Designing a minibinder against sarcosine oxidase subunit gamma

A protein surface that mixes charged side chains with small nonpolar patches poses a chemical problem: a binder must cover the patches without stripping water from charges it cannot pair. The site considered here, on sarcosine oxidase subunit gamma from a Rhodospirillaceae bacterium, was such a surface. All structures and binding outcomes described below were computed rather than measured.

The target sequence was: MSCASTRAPTRPGSSRRPSTTGTEGGCVGDSLAVTHPLAAPLAGPPELAGPDSAAVVLTAEPPLVLLDLRCRDRAALDGFLKKPLGLASPPVARAVSNPRGVLFRLGPDWWQLRCRDRKLAVRLLKAGAAGPVGATDISDAWLAVGVAGPRARDVLAKAATVDLHPDAFPAGSAARTLFGRVTVVVARLADDEPPAFDVTVSRSNARFLWRWLADAAREYGYTLKPFSGGGA

The starting minibinder, of 85 residues, was: MKRLERRYKRIEKKVKEFIDYAKEEGEDNLAKELKEILKGIKKAKKEGISEEKFNYYKEKAKEVIKREGGEDLYQFFNYVMYLAV

The binder met the target through helices 1 and 4. On helix 1, R6 and R10 formed salt bridges with target D191 and D192, while E24 and E25 paired with target R100. On helix 4, F76 lay against the target stretch from P99 to V102, and Y79 against target V102, R114 and L189. Each mutant was compared with its parent, the best design up to that point.

Introducing E to I at position 17 left the predicted affinity about the same. The glutamate, on helix 1, had only grazed target S97, N98 and P99, whereas isoleucine packed against P99. A nonpolar side chain suits a proline ring, but this contact apparently added little, and the mutation was not kept.

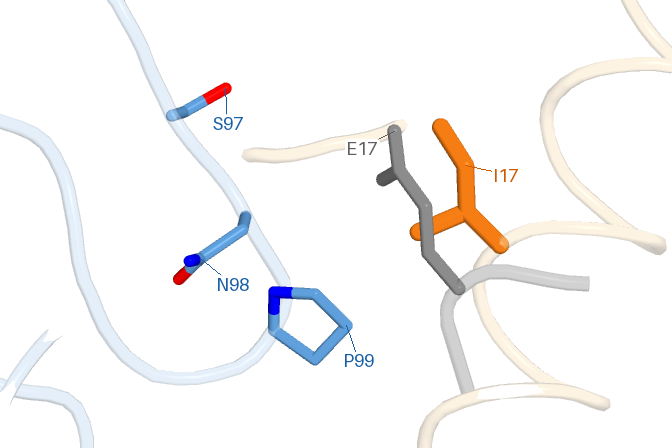
E to I at position 17 near target S97, N98 and P99, with the old side chain in gray, the new one in orange and target residues in blue. Only one of the repeated predictions is pictured each time, with dashes for its possible hydrogen bonds; a bond that most other predictions lack is treated as absent in the text.

When Q to V at position 75 was applied, predicted binding stayed flat. The helix 4 glutamine had brushed target P62, G231 and A232, and valine settled against P62. Again a small contact with proline brought no clear benefit, and the parent stood.

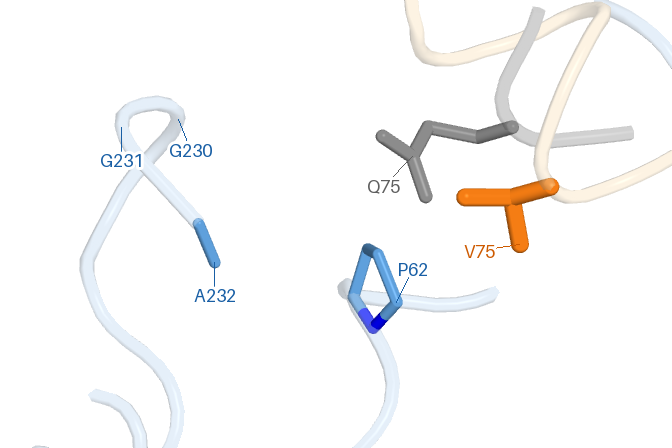
Q to V at position 75, with target P62 and G230 to A232.

E to N at position 71 made for a far worse binder in the prediction. This helix 4 glutamate had made only slight contact with G231 and A232 at the target's C terminus, yet the mutant could not be placed on the target with confidence. Those contacts did not explain so large a loss. E71 was retained.

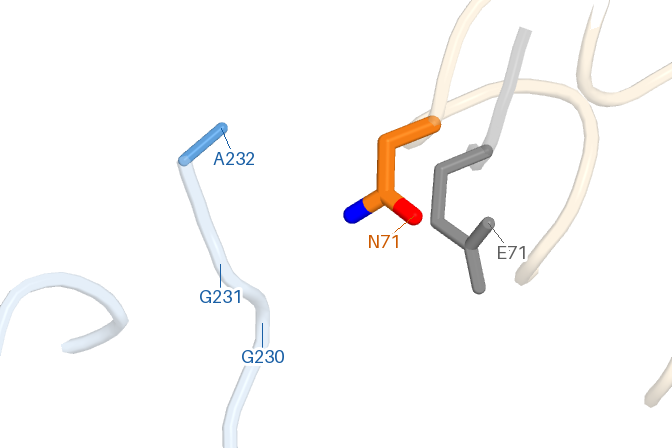
E to N at position 71, with target G230, G231 and A232.

With L to Y at position 73, modelled binding held steady against the parent. Both side chains packed from helix 4 against target R116. The binder shifted, and its F76 lost contact with target V102, so the larger ring seemed to be accommodated without net gain. Leucine stayed.

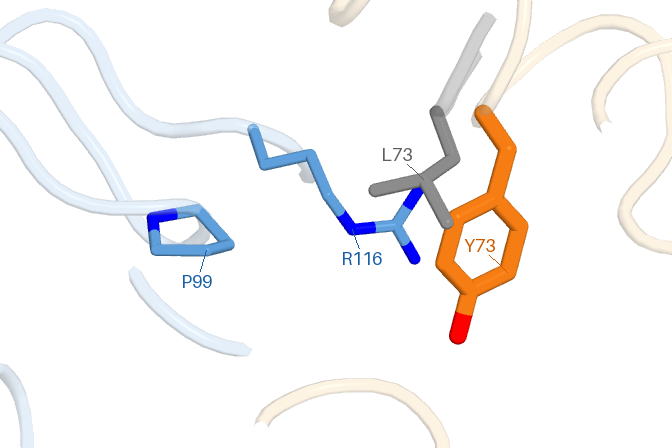
L to Y at position 73, with target P99 and R116.

E to G at position 24 rendered the binder less sticky in the model. The glutamate had formed a salt bridge with target R100, and with glycine no reliable binding arrangement emerged. Glycine removes the charge and also tends to loosen a helix, so either effect could have contributed. The mutation was dropped.

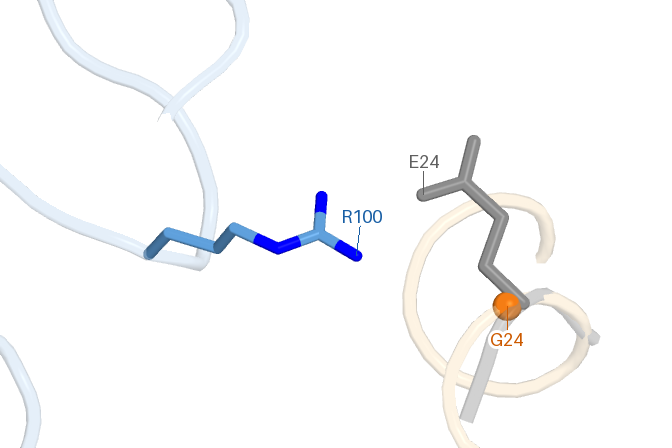
E to G at position 24 beside target R100, with the mutant laid onto the parent's pose.

R to Y at position 10 was predicted to be strongly favorable. Arginine had rested on target D191 and paired with D192; tyrosine gave up that salt bridge and lay against A190 and D191. The binder moved, and its R3, R6 and R7 gained packing against target E193, D191 and D192, respectively. The ring may have seated helix 1 more closely on this acidic loop while neighboring arginines supplied the complementary charge. This mutant became the parent.

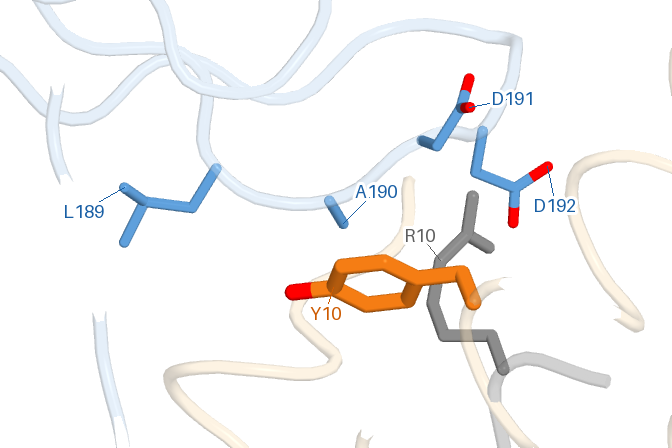
R to Y at position 10, with target L189, A190, D191 and D192.

Introducing F to Y at position 18 increased the predicted affinity. Both rings packed from helix 1 against target P99, and no new hydrogen bond appeared, so the contacts left the gain unexplained. One possibility is that the hydroxyl suited a partly exposed position. The mutation was carried forward alongside Y10.

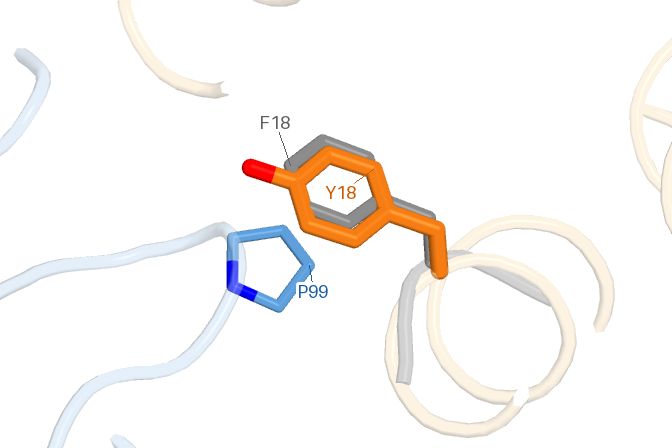
F to Y at position 18, with target P99.

When D to S at position 72 was applied, predicted binding fell sharply. Aspartate and serine alike made only glancing contact from helix 4 with target R116, but binder Y10 lost its packing against target D191. The negative charge may have helped orient the binder near the arginine even without a salt bridge. The parent kept D72.

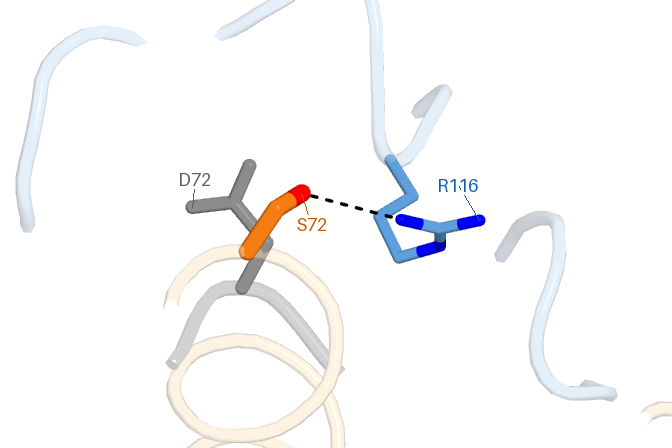
D to S at position 72, with target R116.

V to Y at position 85 made for an essentially unchanged binder in the prediction. The terminal valine had no consistent contact, whereas tyrosine reached target A54, V57, G149, P150 and P194. Binder Y82 also gained packing against target A196, while binder L83 came away from target D198. The cost of ordering a chain end may have offset the new packing, and the mutation was not adopted.

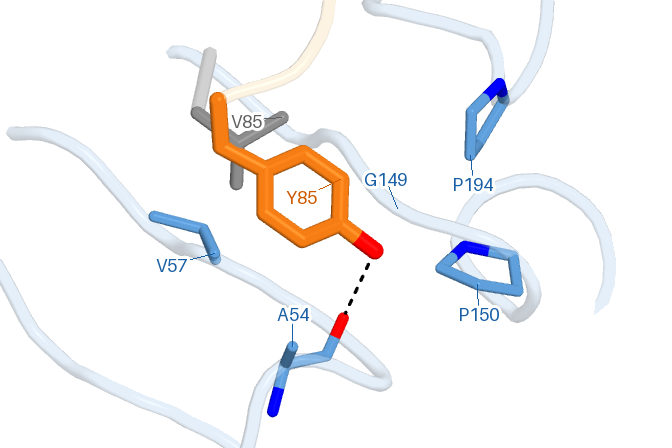
V to Y at position 85, with target A54, V57, G149, P150 and P194.

With V to L at position 80, modelled binding improved over the parent. Valine, on helix 4, had lightly touched target S97, V102, L189 and A190, and leucine was similarly loose against S97, N98, V102 and A190. Binder Y79 and L83 lost packing against target V102 and D198, respectively. The contacts offered no clear reason for the gain, although leucine's greater preference for helices might have helped. L80 joined Y10 and Y18 in the parent.

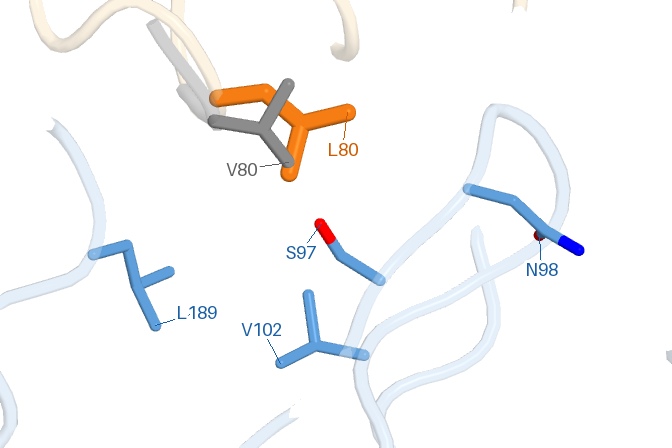
V to L at position 80, with target S97, N98, V102 and L189.

E to D at position 25 rendered the binder far less sticky in the model. Glutamate had paired with target R100, while aspartate held no lasting contact with the target. The two carry the same charge, but aspartate is shorter by a methylene group, which suggested that the salt bridge depended on reach. E25 remained.

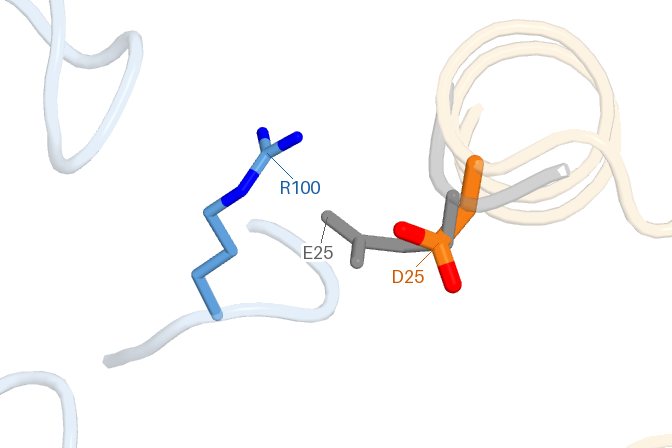
E to D at position 25, with target R100.

K to E at position 14 was predicted to be strongly unfavorable. The helix 1 lysine had formed a hydrogen bond with target S97, and the mutant's position on the target became uncertain. Glutamate cannot replace lysine as a hydrogen bond donor, and the reversed charge may also have been unwelcome near the target's acidic loop. The mutation was rejected.

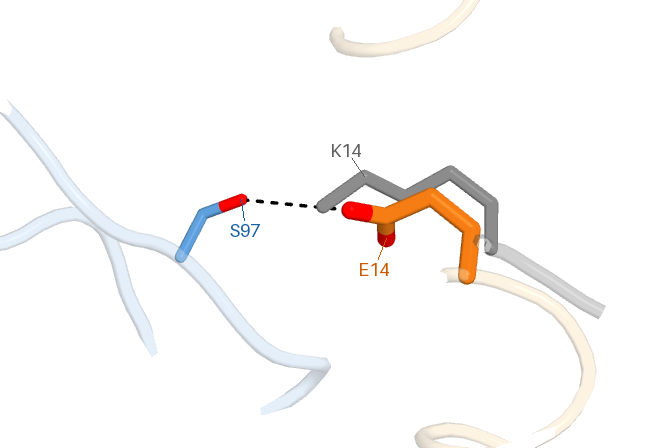
K to E at position 14, with target S97.

Introducing Y to G at position 82 raised the expected affinity. In the loop after helix 4, tyrosine had packed against target A196; glycine only skimmed A190 and A196. Meanwhile binder Y10 gained contact with target L189. Removing the bulky ring, or freeing the backbone, may have let the neighboring interface settle. G82 was carried into the new parent.

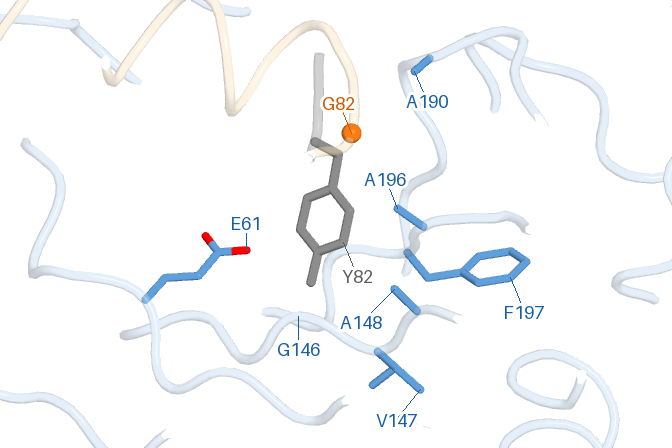
Y to G at position 82, with nearby target residues including A190, A196 and F197.

When Y to H at position 79 was applied, predicted binding went down. In this parent, tyrosine packed against target E61, R114, L189 and D198 and formed hydrogen bonds with R114 and D198. Histidine kept only the bond to D198. Binder F54 and F76 gained packing against target D192 and V102, but binder R6 and Y10 lost theirs against target D191 and L189. The smaller, more polar ring probably covered this surface less well, and it was not kept.

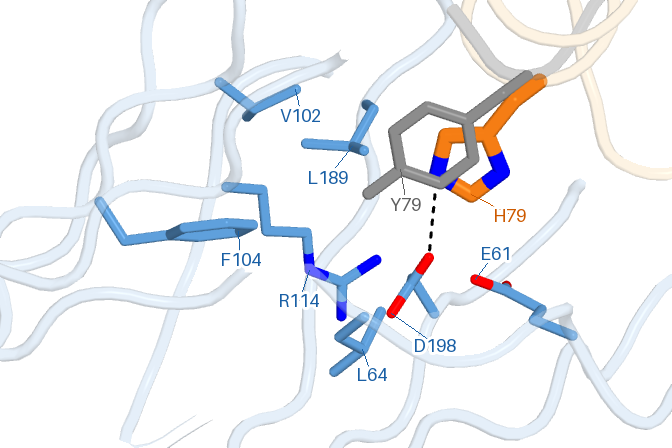
Y to H at position 79, with target residues including E61, R114, L189 and D198.

Y to F at position 79 made for a binder predicted to be about as good as the parent. Phenylalanine lost the hydrogen bonds and the packing against target E61, but still lay against R114, L189 and D198. Taken with the histidine mutant, this suggested that packing by a six-membered aromatic ring mattered more here than hydrogen bonding. The parent retained tyrosine.

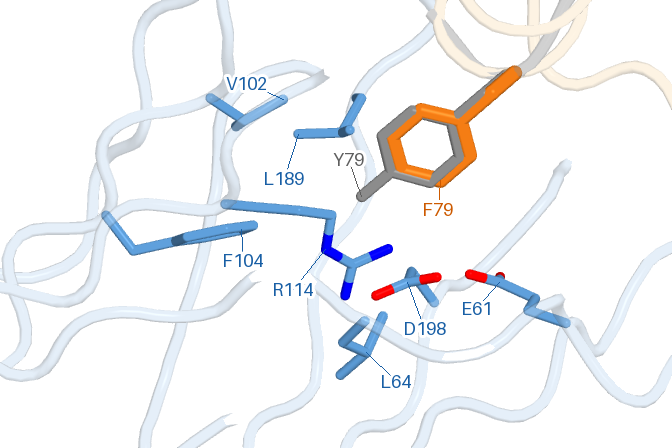
Y to F at position 79, with target residues including E61, R114, L189 and D198.

With M to S at position 81, modelled binding deteriorated greatly. Methionine, on helix 4, had just grazed target A190, and serine just grazed L189. Binder Y10 lost its packing against target L189, while binder F76 gained contact with target V102. These modest changes did not readily explain the loss; methionine may have supported the binder's own fold. It was left in place.

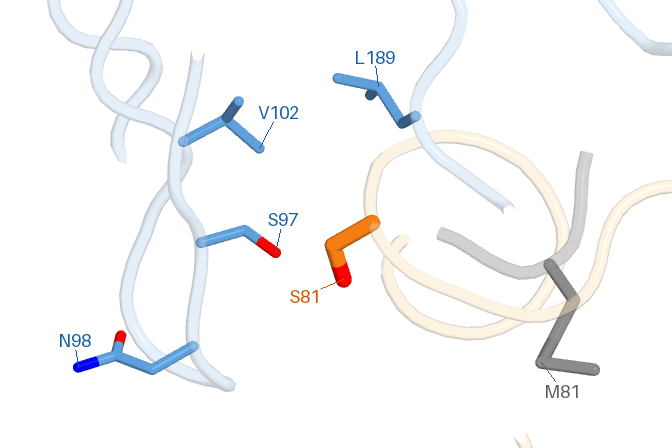
M to S at position 81 near target S97, N98, V102 and L189, with the parent laid onto the mutant's pose.

R to K at position 7 rendered the binder neither more nor less sticky in the model. Both side chains packed against target D192 and formed a salt bridge with it. A long, positively charged side chain appeared to be enough at this helix 1 position, and the parent was unchanged.

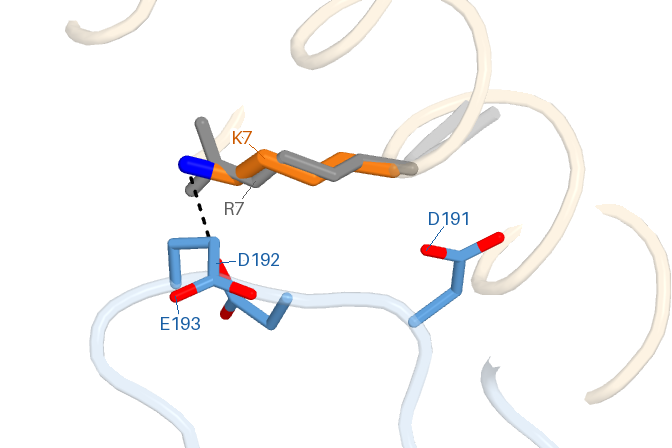
R to K at position 7, with target D191, D192 and E193.

D to G at position 72 was predicted to be highly unfavorable. Aspartate had only brushed target R116, yet the glycine mutant yielded no dependable model of the complex and was discarded. Since serine had also fared badly, the carboxylate itself probably mattered, perhaps through longer-range attraction or by stabilizing helix 4. Direct contact alone accounted for neither result.

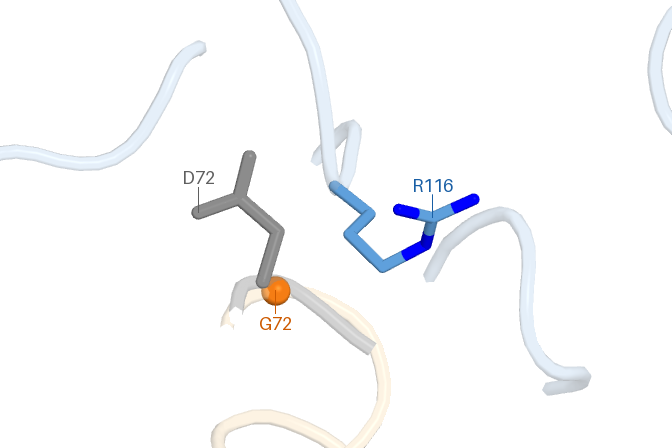
D to G at position 72 beside target R116, with the mutant laid onto the parent's pose.

The best design carried R to Y at position 10, F to Y at position 18, V to L at position 80 and Y to G at position 82. It was predicted to bind far better than the starting design, and its interface was modelled with confidence.

Its sequence was: MKRLERRYKYIEKKVKEYIDYAKEEGEDNLAKELKEILKGIKKAKKEGISEEKFNYYKEKAKEVIKREGGEDLYQFFNYLMGLAV

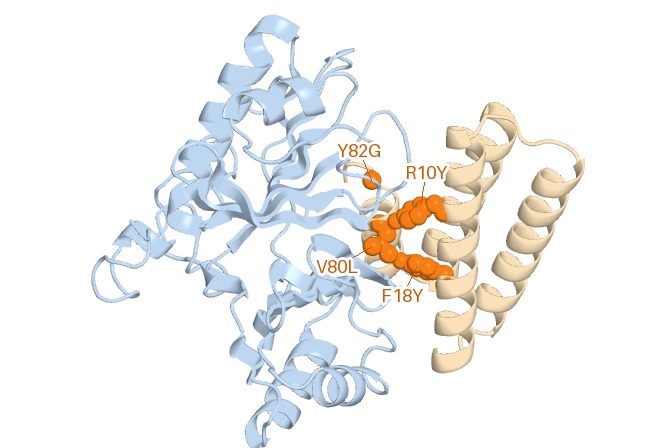
The whole final complex, with the target in pale blue, the binder in pale orange and the side chains that differ from the start as orange spheres.

Overall, the predictions favored a binder with aromatic side chains in the middle of the interface and complementary charges at either end. On helix 1, that meant positive residues at 6 and 7 facing target D191 and D192, with lysine serving as well as arginine at 7, and glutamates at 24 and 25 reaching target R100. Between them, Y10 covered target L189 to D191, K14 bonded to target S97, and Y18 and Y21 lay against target P99. On helix 4, leucine or tyrosine at 73 met target R116, F76 covered target P99, G101 and R116, and tyrosine or phenylalanine at 79 covered target R114, L189 and D198. Leucine was preferred to valine at 80, and glycine to tyrosine at 82.

The predictions disfavored removing the acid at 24, shortening it at 25, reversing the charge at 14 and placing histidine at 79, while extra packing at 17, 75 or 85 brought no clear gain. They also favored keeping binder E71, D72 and M81, which hardly touched the target but were costly to replace in every mutant tried at those positions.